The target is UPF0102 protein A3738_15885, from an unclassified Oleiphilus.

Target sequence: MNNKGTKYERLAEKHLLKNGLKLIARNYSCRLGEIDLIMRDHHAIVFVEVRYRKTDTFGSAQESINNPKQAKLVKTALLYMQQHKLFDSTCRFDTVTFDTHECKQPINWIKSAFGAH

Starting design, a nanobody, with residues numbered sequentially along the chain: EVQLQASGGGLVQPGGSLRLSCAASGIPVRFLDMSWYRQAPGKQREVVATITFLSSTNYQDSVEGRFTISRDMAKNTVYLQMNSLKPEDTAVYFCNAEDLLEDDPEYWGQGTQVTVSS

This is the structural model for those sequences.
């Protein structure tokens, strides 16, 4: 059971709902990988990766910049869109990061965290 | 069967413009990473511009600001708008598509010649 991951996924979902996104799915999984949250922001399908960090690492930017996990997420999102025939929808990849070191900013939501224009 | 057909090449004077087209069939361009490559005589084929399925673009330094890659989902076509053309842009241009979900993911179109001379 991934109790800590589930807690942060629910907090991220609540935050995104407050900001006007609508939930499509939680914890989508297929043979290619997993997506924590799938949301809708007006005309876009938003694939969300939820992260949290403990105190023993330097900077969240290093984890988000060089991540083979992004390739799996991209492939999983492509399969999702093909299976649901989302040929005309725009899409983006967002991250929601919880940094336990910073009491003042516990949630960092980055829109179009990779593949952005 | 996936096919790519590049067109729009020709002879143009320095400073002129051309628009290349790459029409795809068999796969929606919505789900592809698309690129334009070029090959000058005696040189290796090199990437010129890329557009990902997320609409993120990347350009070779020598063409940035002059060339624009774009796509039209309704026509299933990718374009390369080439402005301020220089003699060093003379090459055969090829379109390339990559389907990240397939084991052998690359597809290539036939080349279209671009010649820039006075």
């Amino acid at each position: 059971m991934n109790n800590k991951g589930t807690k942060y996924e629910r907090l991220a979902e609540k935050h995104l709902l407050k900001n006007g996104l609508k939930l499509i799915a939680r914890n989508y999984s297929c043979r290619l990988g997993e997506i924590d949250l799938i949301m809708r922001d007006h005309h876009a399908i938003v694939f969300v990766e939820v992260r949290y960090r403990k105190t023993d690492t330097f900077g969240s930017a290093q984890e988000s910049i060089n991540n083979p996990k992004q390739a799996k997420l991209v492939k999983t999102a492509l399969l999702y869109m093909q299976q649901h025939k989302l040929f005309d929808s725009t899409c983006r990849f967002d991250t929601v990061t919880f940094d336990t070191h910073e009491c003042k900013q516990p949630i960092n939501w980055i829109k179009s965290a990779f593949g952005a224009h | 069967e996936v096919q790519l057909q590049a067109s729009g090449g020709g002879l143009v004077q320095p400073g002129g413009s051309l628009r290349l087209s790459c029409a795809a069939s068999g796969i929606p361009v919505r789900f592809l990473d698309m690129s334009w490559y070029r090959q000058a005589p005696g040189k290796q084929r090199e990437v010129v511009a890329t557009i990902t399925f997320l609409s993120s673009t990347n350009y070779q330094d020598s063409v940035e600001g002059r060339f624009t890659i774009s796509r039209d989902m309704a026509k299933n076509t990718v374009y390369l708008q080439m402005n301020s053309l220089k003699p060093e842009d003379t090459a055969v241009y090829f379109c390339n598509a990559e389907d990240l979900l397939e084991d052998d993911p690359e597809y290539w179109g036939q080349g279209t010649q671009v010649t820039v001379s006075s």

Every structure and every binding outcome below came from a structure prediction model; none was measured in an assay.

## Mutant 1: L101K

With the change L101K, the predicted hold of the binder on the target loosened, and the starting design remained the working design. L101 sits in CDR3, where its side chain lay against K75 and L78 on a helix of the target. With lysine there, the model no longer placed the residue with confidence, so no new contacts can be described. A likely reason is charge: lysine gave up leucine's greasy surface beside L78 and brought a positive charge close to that of the target's K75.

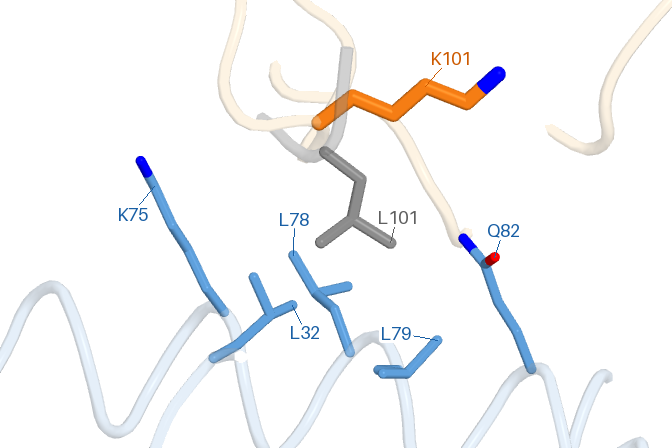
L101K laid onto the earlier design's pose, with the old side chain in gray, the new one in orange and target residues L32, K75, L78, L79 and Q82 in blue. Only one of the repeated predictions is pictured each time, with dashes for its possible hydrogen bonds; some don't hold up in repeat predictions, and the text doesn't count them.

## Mutant 2: L100F

Computed against the working design, L100F was negative for binding, and it was not carried forward. L100, next to L101 in CDR3, rested on the target's L78. Phenylalanine is also hydrophobic, so the change kept the greasy character while adding bulk and an aromatic ring. The model did not settle on a reliable position for it. The added size may have been poorly accommodated beside the helix, although without a trustworthy placement this is only an inference.

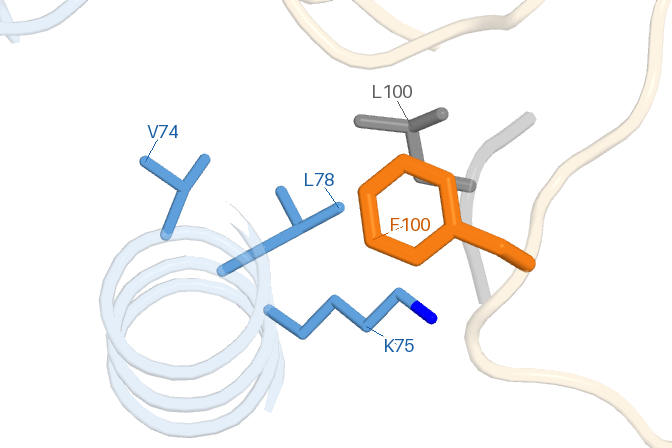
L100F in CDR3, shown with target residues V74, K75 and L78.

## Mutant 3: L101Y

Once L101Y was made, the interaction with the target was predicted to be undermined, and the working design stayed as it was. The leucine being replaced was the one in contact with the target's K75 and L78. Tyrosine carries no charge, so a clash of charges with K75 cannot account for this result. It is, however, larger than leucine and has a polar hydroxyl, and either property may have suited the spot less well. The modelled position of Y101 was too uncertain to tell which.

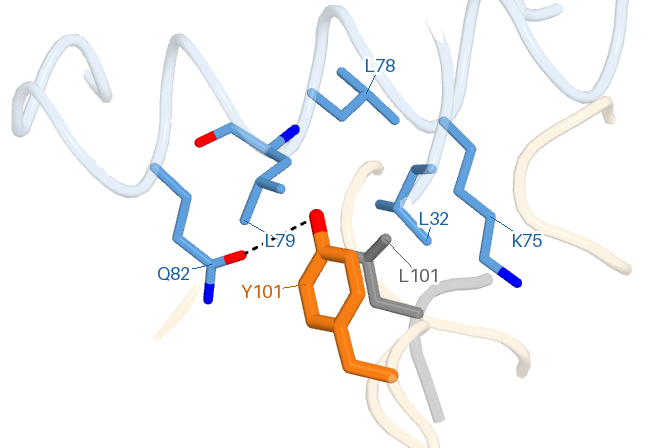
L101Y in CDR3, shown with target residues L32, K75, L78, L79 and Q82.

## Mutant 4: L100Q

The predicted effect of L100Q on binding was negative, and the change was dropped. It put a polar amide where the working design had a hydrophobic side chain resting on the target's L78. Glutamine is not much different from leucine in size, so polarity is the more obvious difference between them. The probable cost was the loss of a greasy partner for L78. The model gave no dependable placement for Q100, so whether it found any substitute contact is unknown.

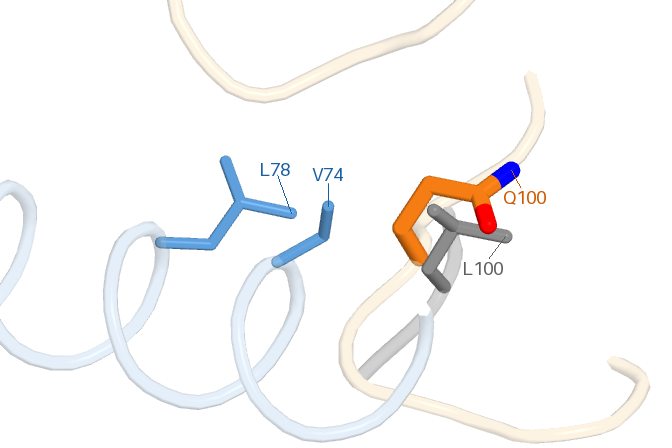
L100Q in CDR3, shown with target residues V74 and L78.

## Mutant 5: F31L

With F31L, the binder's hold on the target was predicted to tighten, and this mutant became the working design. F31, in CDR1, had lain against L78, M81 and Q82 on the target's helix and F87 in the loop that follows. The smaller L31 kept Q82 and F87 but lost its listed contacts with L78 and M81. Elsewhere, the binder's F53 gained a contact with M81. A smaller, still hydrophobic side chain may have let the neighboring parts of the interface settle together better, since the count of contacts at position 31 itself does not explain the gain.

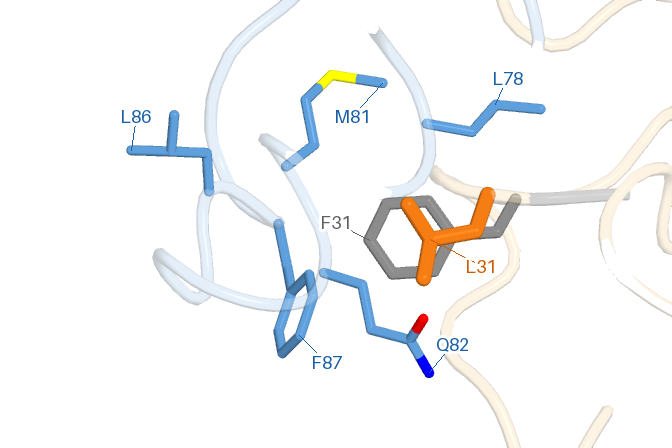
F31L in CDR1, shown with target residues L78, M81, Q82, L86 and F87.

## Mutant 6: F53L

Computed against the new working design, F53L was strongly negative for binding, so F53 was retained. This CDR2 phenylalanine was a central contact, touching V74, L78 and M81 on the target's helix and C91 and F93 on the neighboring strand. Leucine is hydrophobic too, but it is smaller and has no aromatic ring. It probably could not cover the same span of helix and strand. The model found no reliable position for L53.

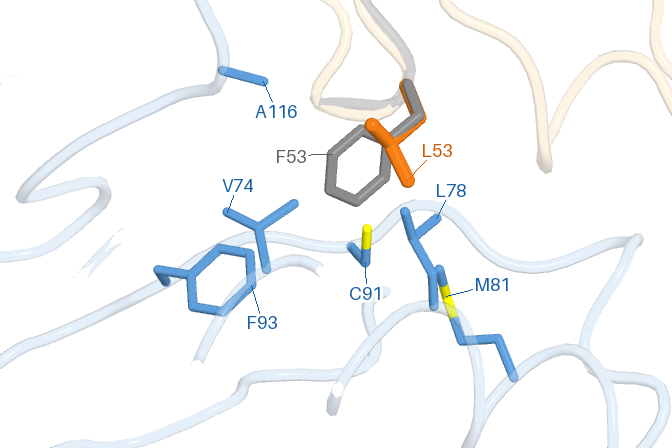
F53L laid onto the earlier design's pose, with target residues V74, L78, M81, C91, F93 and A116.

## Mutant 7: T52S

Once T52S was made, the interaction with the target was predicted to be preserved, about as in the working design. With no gain to show, the change was not carried forward. T52, in CDR2, made only slight contact with A116 and H117 at the target's C-terminal end, and S52 had no steady contact there at all. Serine keeps the hydroxyl of threonine but lacks its methyl group. So little contact was at stake that its loss would be expected to matter little.

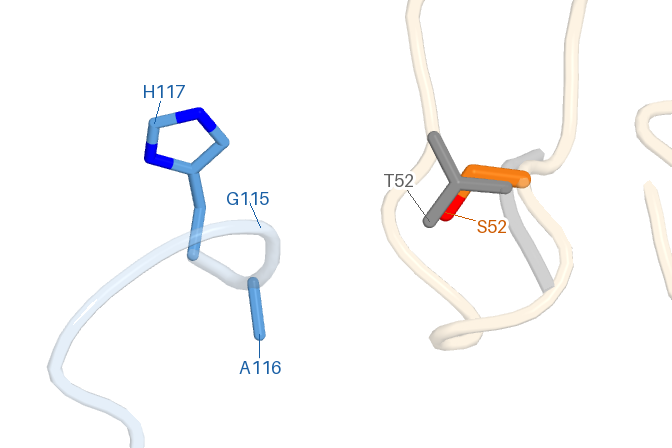
T52S in CDR2, shown with target residues G115, A116 and H117.

## Mutant 8: L54P and S56L

The predicted effect of L54P and S56L together was negative by a wide margin, and neither was kept. Both positions are in CDR2. L54 had touched C91 and F93 on the target's strand and G115 near its C-terminus, while S56 only grazed H117. The model could place neither P54 nor L56 with confidence. Proline is smaller than leucine and may have lost part of the contact with the strand, but the two changes came together, and the damage cannot be assigned to either one.

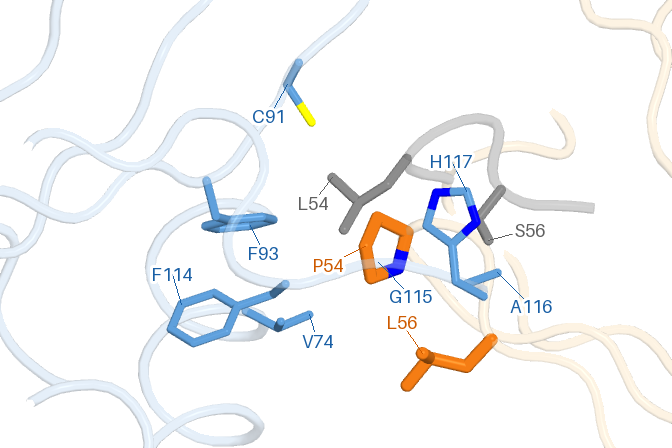
L54P and S56L in CDR2, shown with target residues V74, C91, F93, F114, G115, A116 and H117.

## Mutant 9: F53T

With F53T, the predicted hold of the binder on the target loosened greatly, and the working design was unchanged. The phenylalanine at 53 again gave up its place against V74, L78, M81, C91 and F93 of the target. Threonine is much smaller and partly polar, so it had little to offer this hydrophobic group of residues. That loss of greasy surface is the likely reason for the fall, and it agrees with the result for leucine at the same position. T53 had no dependable modelled placement.

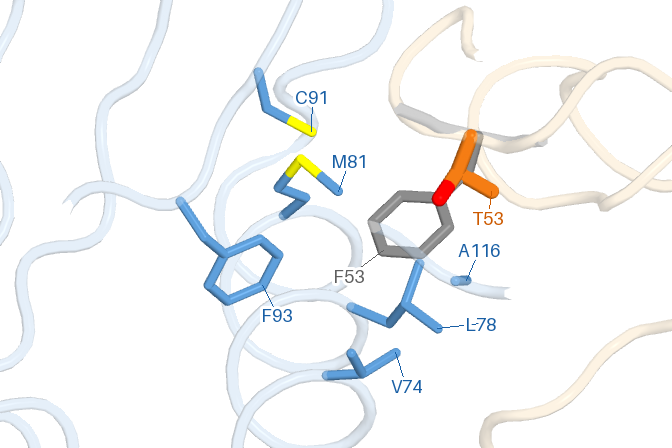
F53T laid onto the earlier design's pose, with target residues V74, L78, M81, C91, F93 and A116.

## Mutant 10: R30F

Computed against the working design, R30F was strongly negative for binding, and the arginine stayed. R30, in CDR1, did two things: it lay against the target's F87, and its side chain formed a hydrogen bond to the backbone of S89. A phenylalanine might in principle sit against F87, but its side chain cannot form a hydrogen bond of that kind. Losing the polar link is a plausible cause. The model did not give F30 a position firm enough to confirm it.

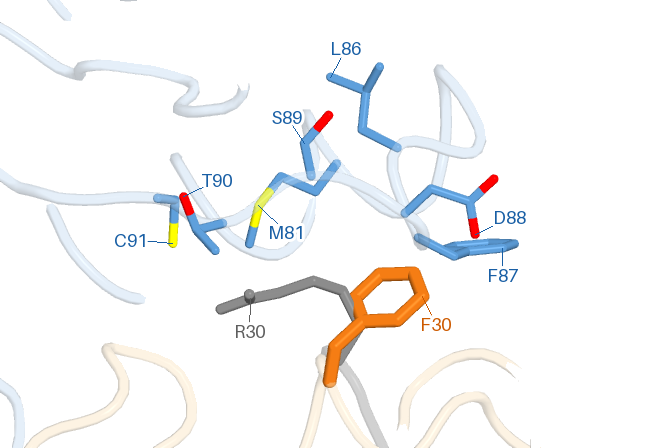
R30F laid onto the earlier design's pose, with target residues M81, L86, F87, D88, S89, T90 and C91.

## Mutant 11: L54T and S56R

Once L54T and S56R were made, the interaction with the target was predicted to be strengthened, and both changes passed into the working design. T54 kept the contacts with C91 and F93 on the target's strand but lost the one with G115. R56 took up G115 instead, and its side chain made a hydrogen bond to the backbone of S112, where S56 had only brushed H117. R30 also gained contact with M81. The longer, polar arginine probably helped by reaching the target's C-terminal stretch, though the pair was tested together and the share of each change is unknown.

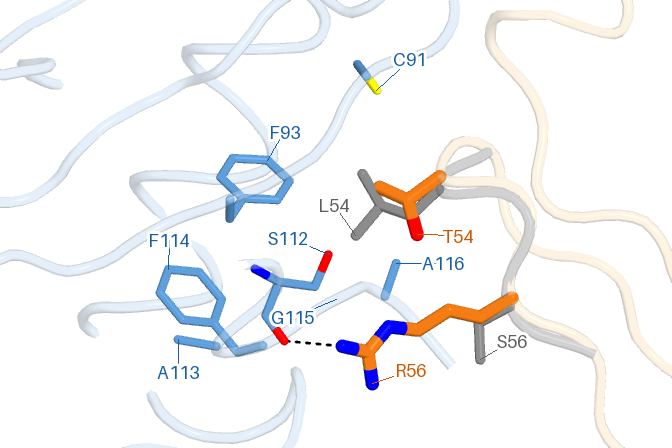
L54T and S56R in CDR2, shown with target residues C91, F93, S112, A113, F114, G115 and A116.

## Mutant 12: L31F and T54V

The predicted effect of L31F and T54V together was negative, and the working design kept L31 and T54. The first change restored the phenylalanine of the starting design in CDR1; the second replaced a polar residue in CDR2 with a hydrophobic one of similar size. Neither altered its own listed contacts: F31 still met L78, M81, Q82 and F87 of the target, and V54 still met C91 and F93. The one recorded loss was between the binder's P28 and the target's F87. That loss may have contributed, but the contacts do not show which change was responsible.

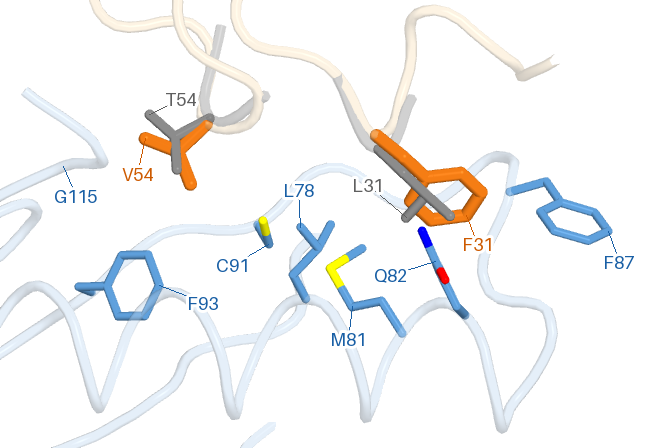
L31F in CDR1 and T54V in CDR2, shown with target residues L78, M81, Q82, F87, C91, F93 and G115.

## Mutant 13: F53L

With F53L, now made in the improved background, the predicted hold on the target again loosened greatly, and the change was rejected. F53 had by this point added A116, near the target's C-terminus, to its contacts with V74, L78, M81, C91 and F93. As before, leucine had no reliable modelled placement. Its smaller, non-aromatic side chain probably left part of this surface uncovered. The changes made since the first test of F53L had not made position 53 any more tolerant of it.

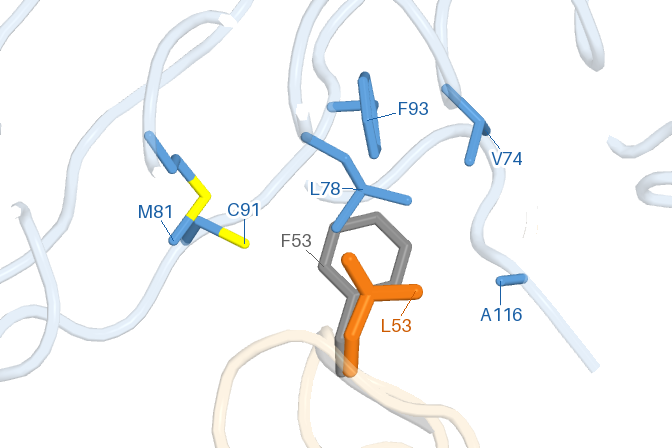
F53L laid onto the earlier design's pose, with target residues V74, L78, M81, C91, F93 and A116.

## Mutant 14: R30S and F53W

Computed against the working design, R30S and F53W together were strongly negative for binding, and neither was adopted. In CDR1, R30 had touched M81 and F87 and bonded through its side chain to the backbone of S89. In CDR2, F53 had its broad set of contacts on the helix, the strand and A116 of the target. Serine is much shorter than arginine, and tryptophan is bulkier than phenylalanine. Either difference could have been costly, but the pair was not separated, and the model placed neither new residue with confidence.

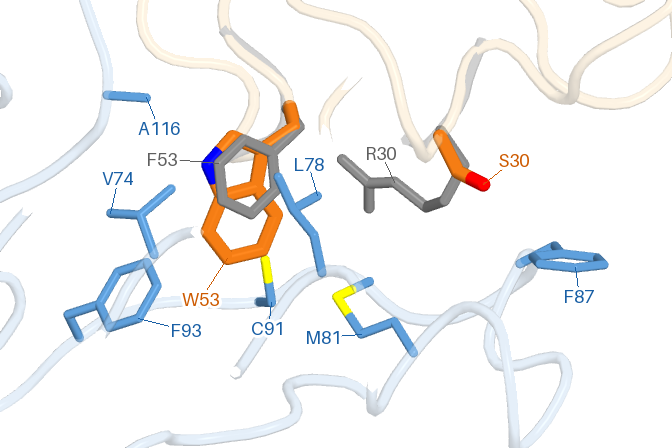
R30S and F53W laid onto the earlier design's pose, with target residues V74, L78, M81, F87, C91, F93 and A116.

## Mutant 15: T54A

Once T54A was made, the interaction with the target was predicted to be undermined, and T54 was retained. Threonine had been in contact with both C91 and F93 on the target's strand; alanine kept only F93. In CDR3, the binder's L101 also lost its contact with K75. Alanine is smaller than threonine and lacks its hydroxyl, so the simplest inference is that it left the contact with the strand incomplete. Why L101 was affected is not clear from the contacts.

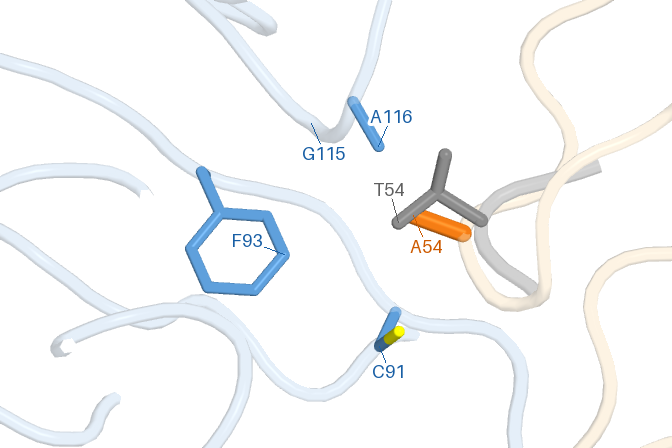
T54A in CDR2, shown with target residues C91, F93, G115 and A116.

## Mutant 16: R30N

The predicted effect of R30N on binding was positive by a wide margin, and the mutant became the working design. The arginine had touched M81 and F87 and made one side-chain hydrogen bond, to the backbone of S89. N30 gave up M81 but kept F87, and its side chain bonded to the backbone of both L86 and S89. The framework residue M73 also came into contact with D88 and S89. A short, polar, uncharged side chain seems to have suited this loop of the target better than a long, charged one.

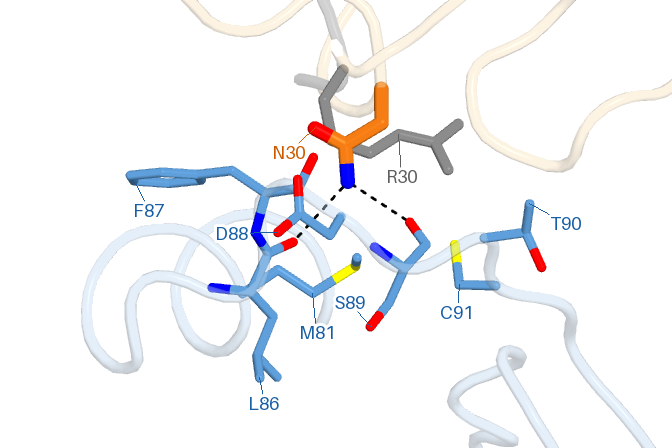
R30N in CDR1, shown with target residues M81, L86, F87, D88, S89, T90 and C91.

## Mutant 17: N58K and L100Y

With N58K and L100Y together, the predicted hold of the binder on the target loosened, and the working design kept N58 and L100. Position 58, in CDR2, had no steady contact with the target either before or after the change. In CDR3, Y100 touched the same two helix residues as L100, V74 and L78. The recorded contacts therefore do not explain the drop. Tyrosine's extra size and hydroxyl are possible causes, but this mutant alone could not separate them from the added charge at 58.

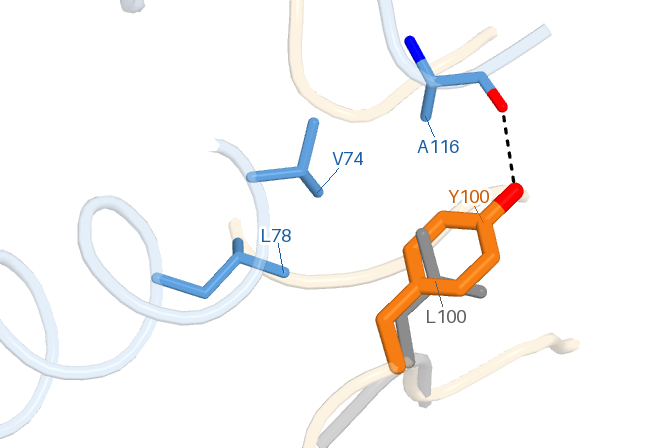
L100Y in CDR3, from the mutant that also carried N58K, shown with target residues V74, L78 and A116.

## Mutant 18: D33V

Computed against the working design, D33V was negative for binding, and D33 was kept. This CDR1 aspartate made only slight contact with the target's A116, and V33 made none that was steady. Meanwhile, two CDR2 residues gained contacts: T52 with A116, and S55 through a hydrogen bond to T90. On contacts alone, the mutant might have been expected to do no worse. The change removed a negative charge, but nothing in the modelled interface shows why that would matter.

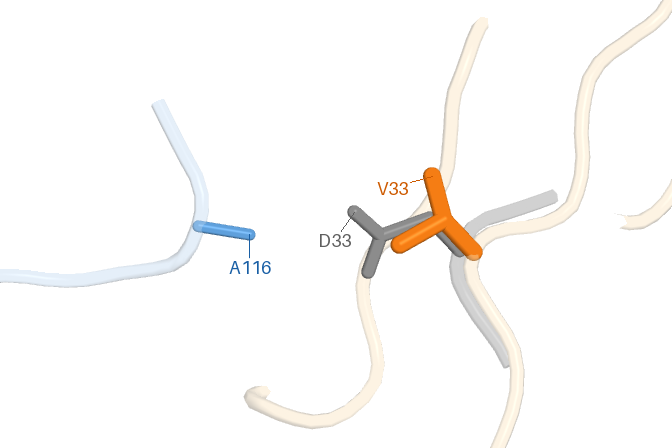
D33V in CDR1, shown with target residue A116.

## Mutant 19: L100Y

Once L100Y was made by itself, the interaction with the target was predicted to be severely undermined, and the working design stood. L100 had rested on V74 and L78 of the target's helix, and this time the model could not place the tyrosine reliably. The result shows that L100Y was harmful without N58K. It does not prove that N58K was helpful in the earlier pair. The larger, more polar side chain probably fitted the helix less well than leucine did.

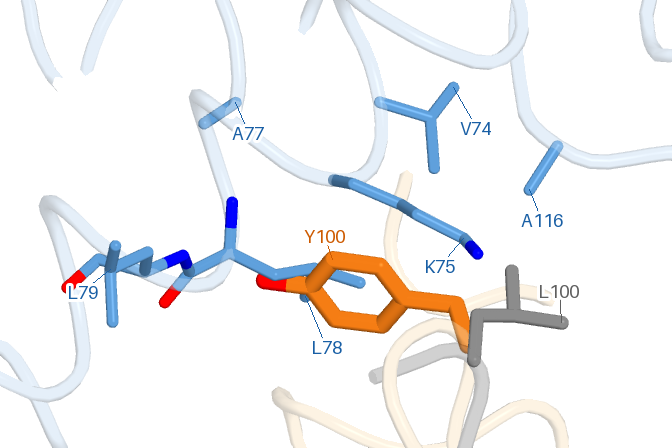
L100Y laid onto the earlier design's pose, with target residues V74, K75, A77, L78, L79 and A116.

## Final design

The best design overall was the one reached with R30N. It carried four changes from the start, F31L, L54T, S56R and R30N, and was predicted to bind far better than the starting design, with a confidently modelled interface.

Final design sequence: EVQLQASGGGLVQPGGSLRLSCAASGIPVNLLDMSWYRQAPGKQREVVATITFTSRTNYQDSVEGRFTISRDMAKNTVYLQMNSLKPEDTAVYFCNAEDLLEDDPEYWGQGTQVTVSS

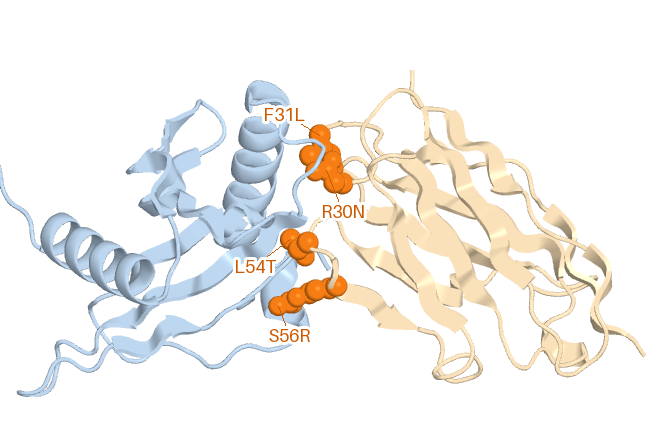
The whole final complex, with the target in pale blue, the binder in pale orange and the side chains that differ from the start as orange spheres.

## What this target wants from a binder

The predictions favored a hydrophobic center bordered by polar contacts to the target's backbone. F53 was the clearest anchor, reaching V74 and L78 on the helix, C91 and F93 on the strand, and A116. Leucine and threonine there were both predicted to be far worse. Tryptophan also failed, but only alongside R30S, so it remains less certain.

In CDR3, positions 100 and 101 favored leucine against the helix. Phenylalanine, glutamine and tyrosine did worse at 100, as did lysine and tyrosine at 101, so added bulk, polarity or charge is best avoided there. At position 31, leucine was favored over phenylalanine in the one direct comparison.

Position 30 favored a short polar side chain that can bond to the backbone of L86 and S89 while touching F87. Asparagine did this; phenylalanine was far worse, and serine was tested only together with F53W. At position 54, threonine was favored over alanine against C91 and F93, while the evidence against valine and proline came from paired changes. Arginine at 56 is worth keeping for its reach to S112, F114 and G115, though its benefit was never separated from that of T54.

Contacts were not a complete guide. D33 touched little, yet replacing it with valine was predicted to weaken binding, while T52S changed almost nothing.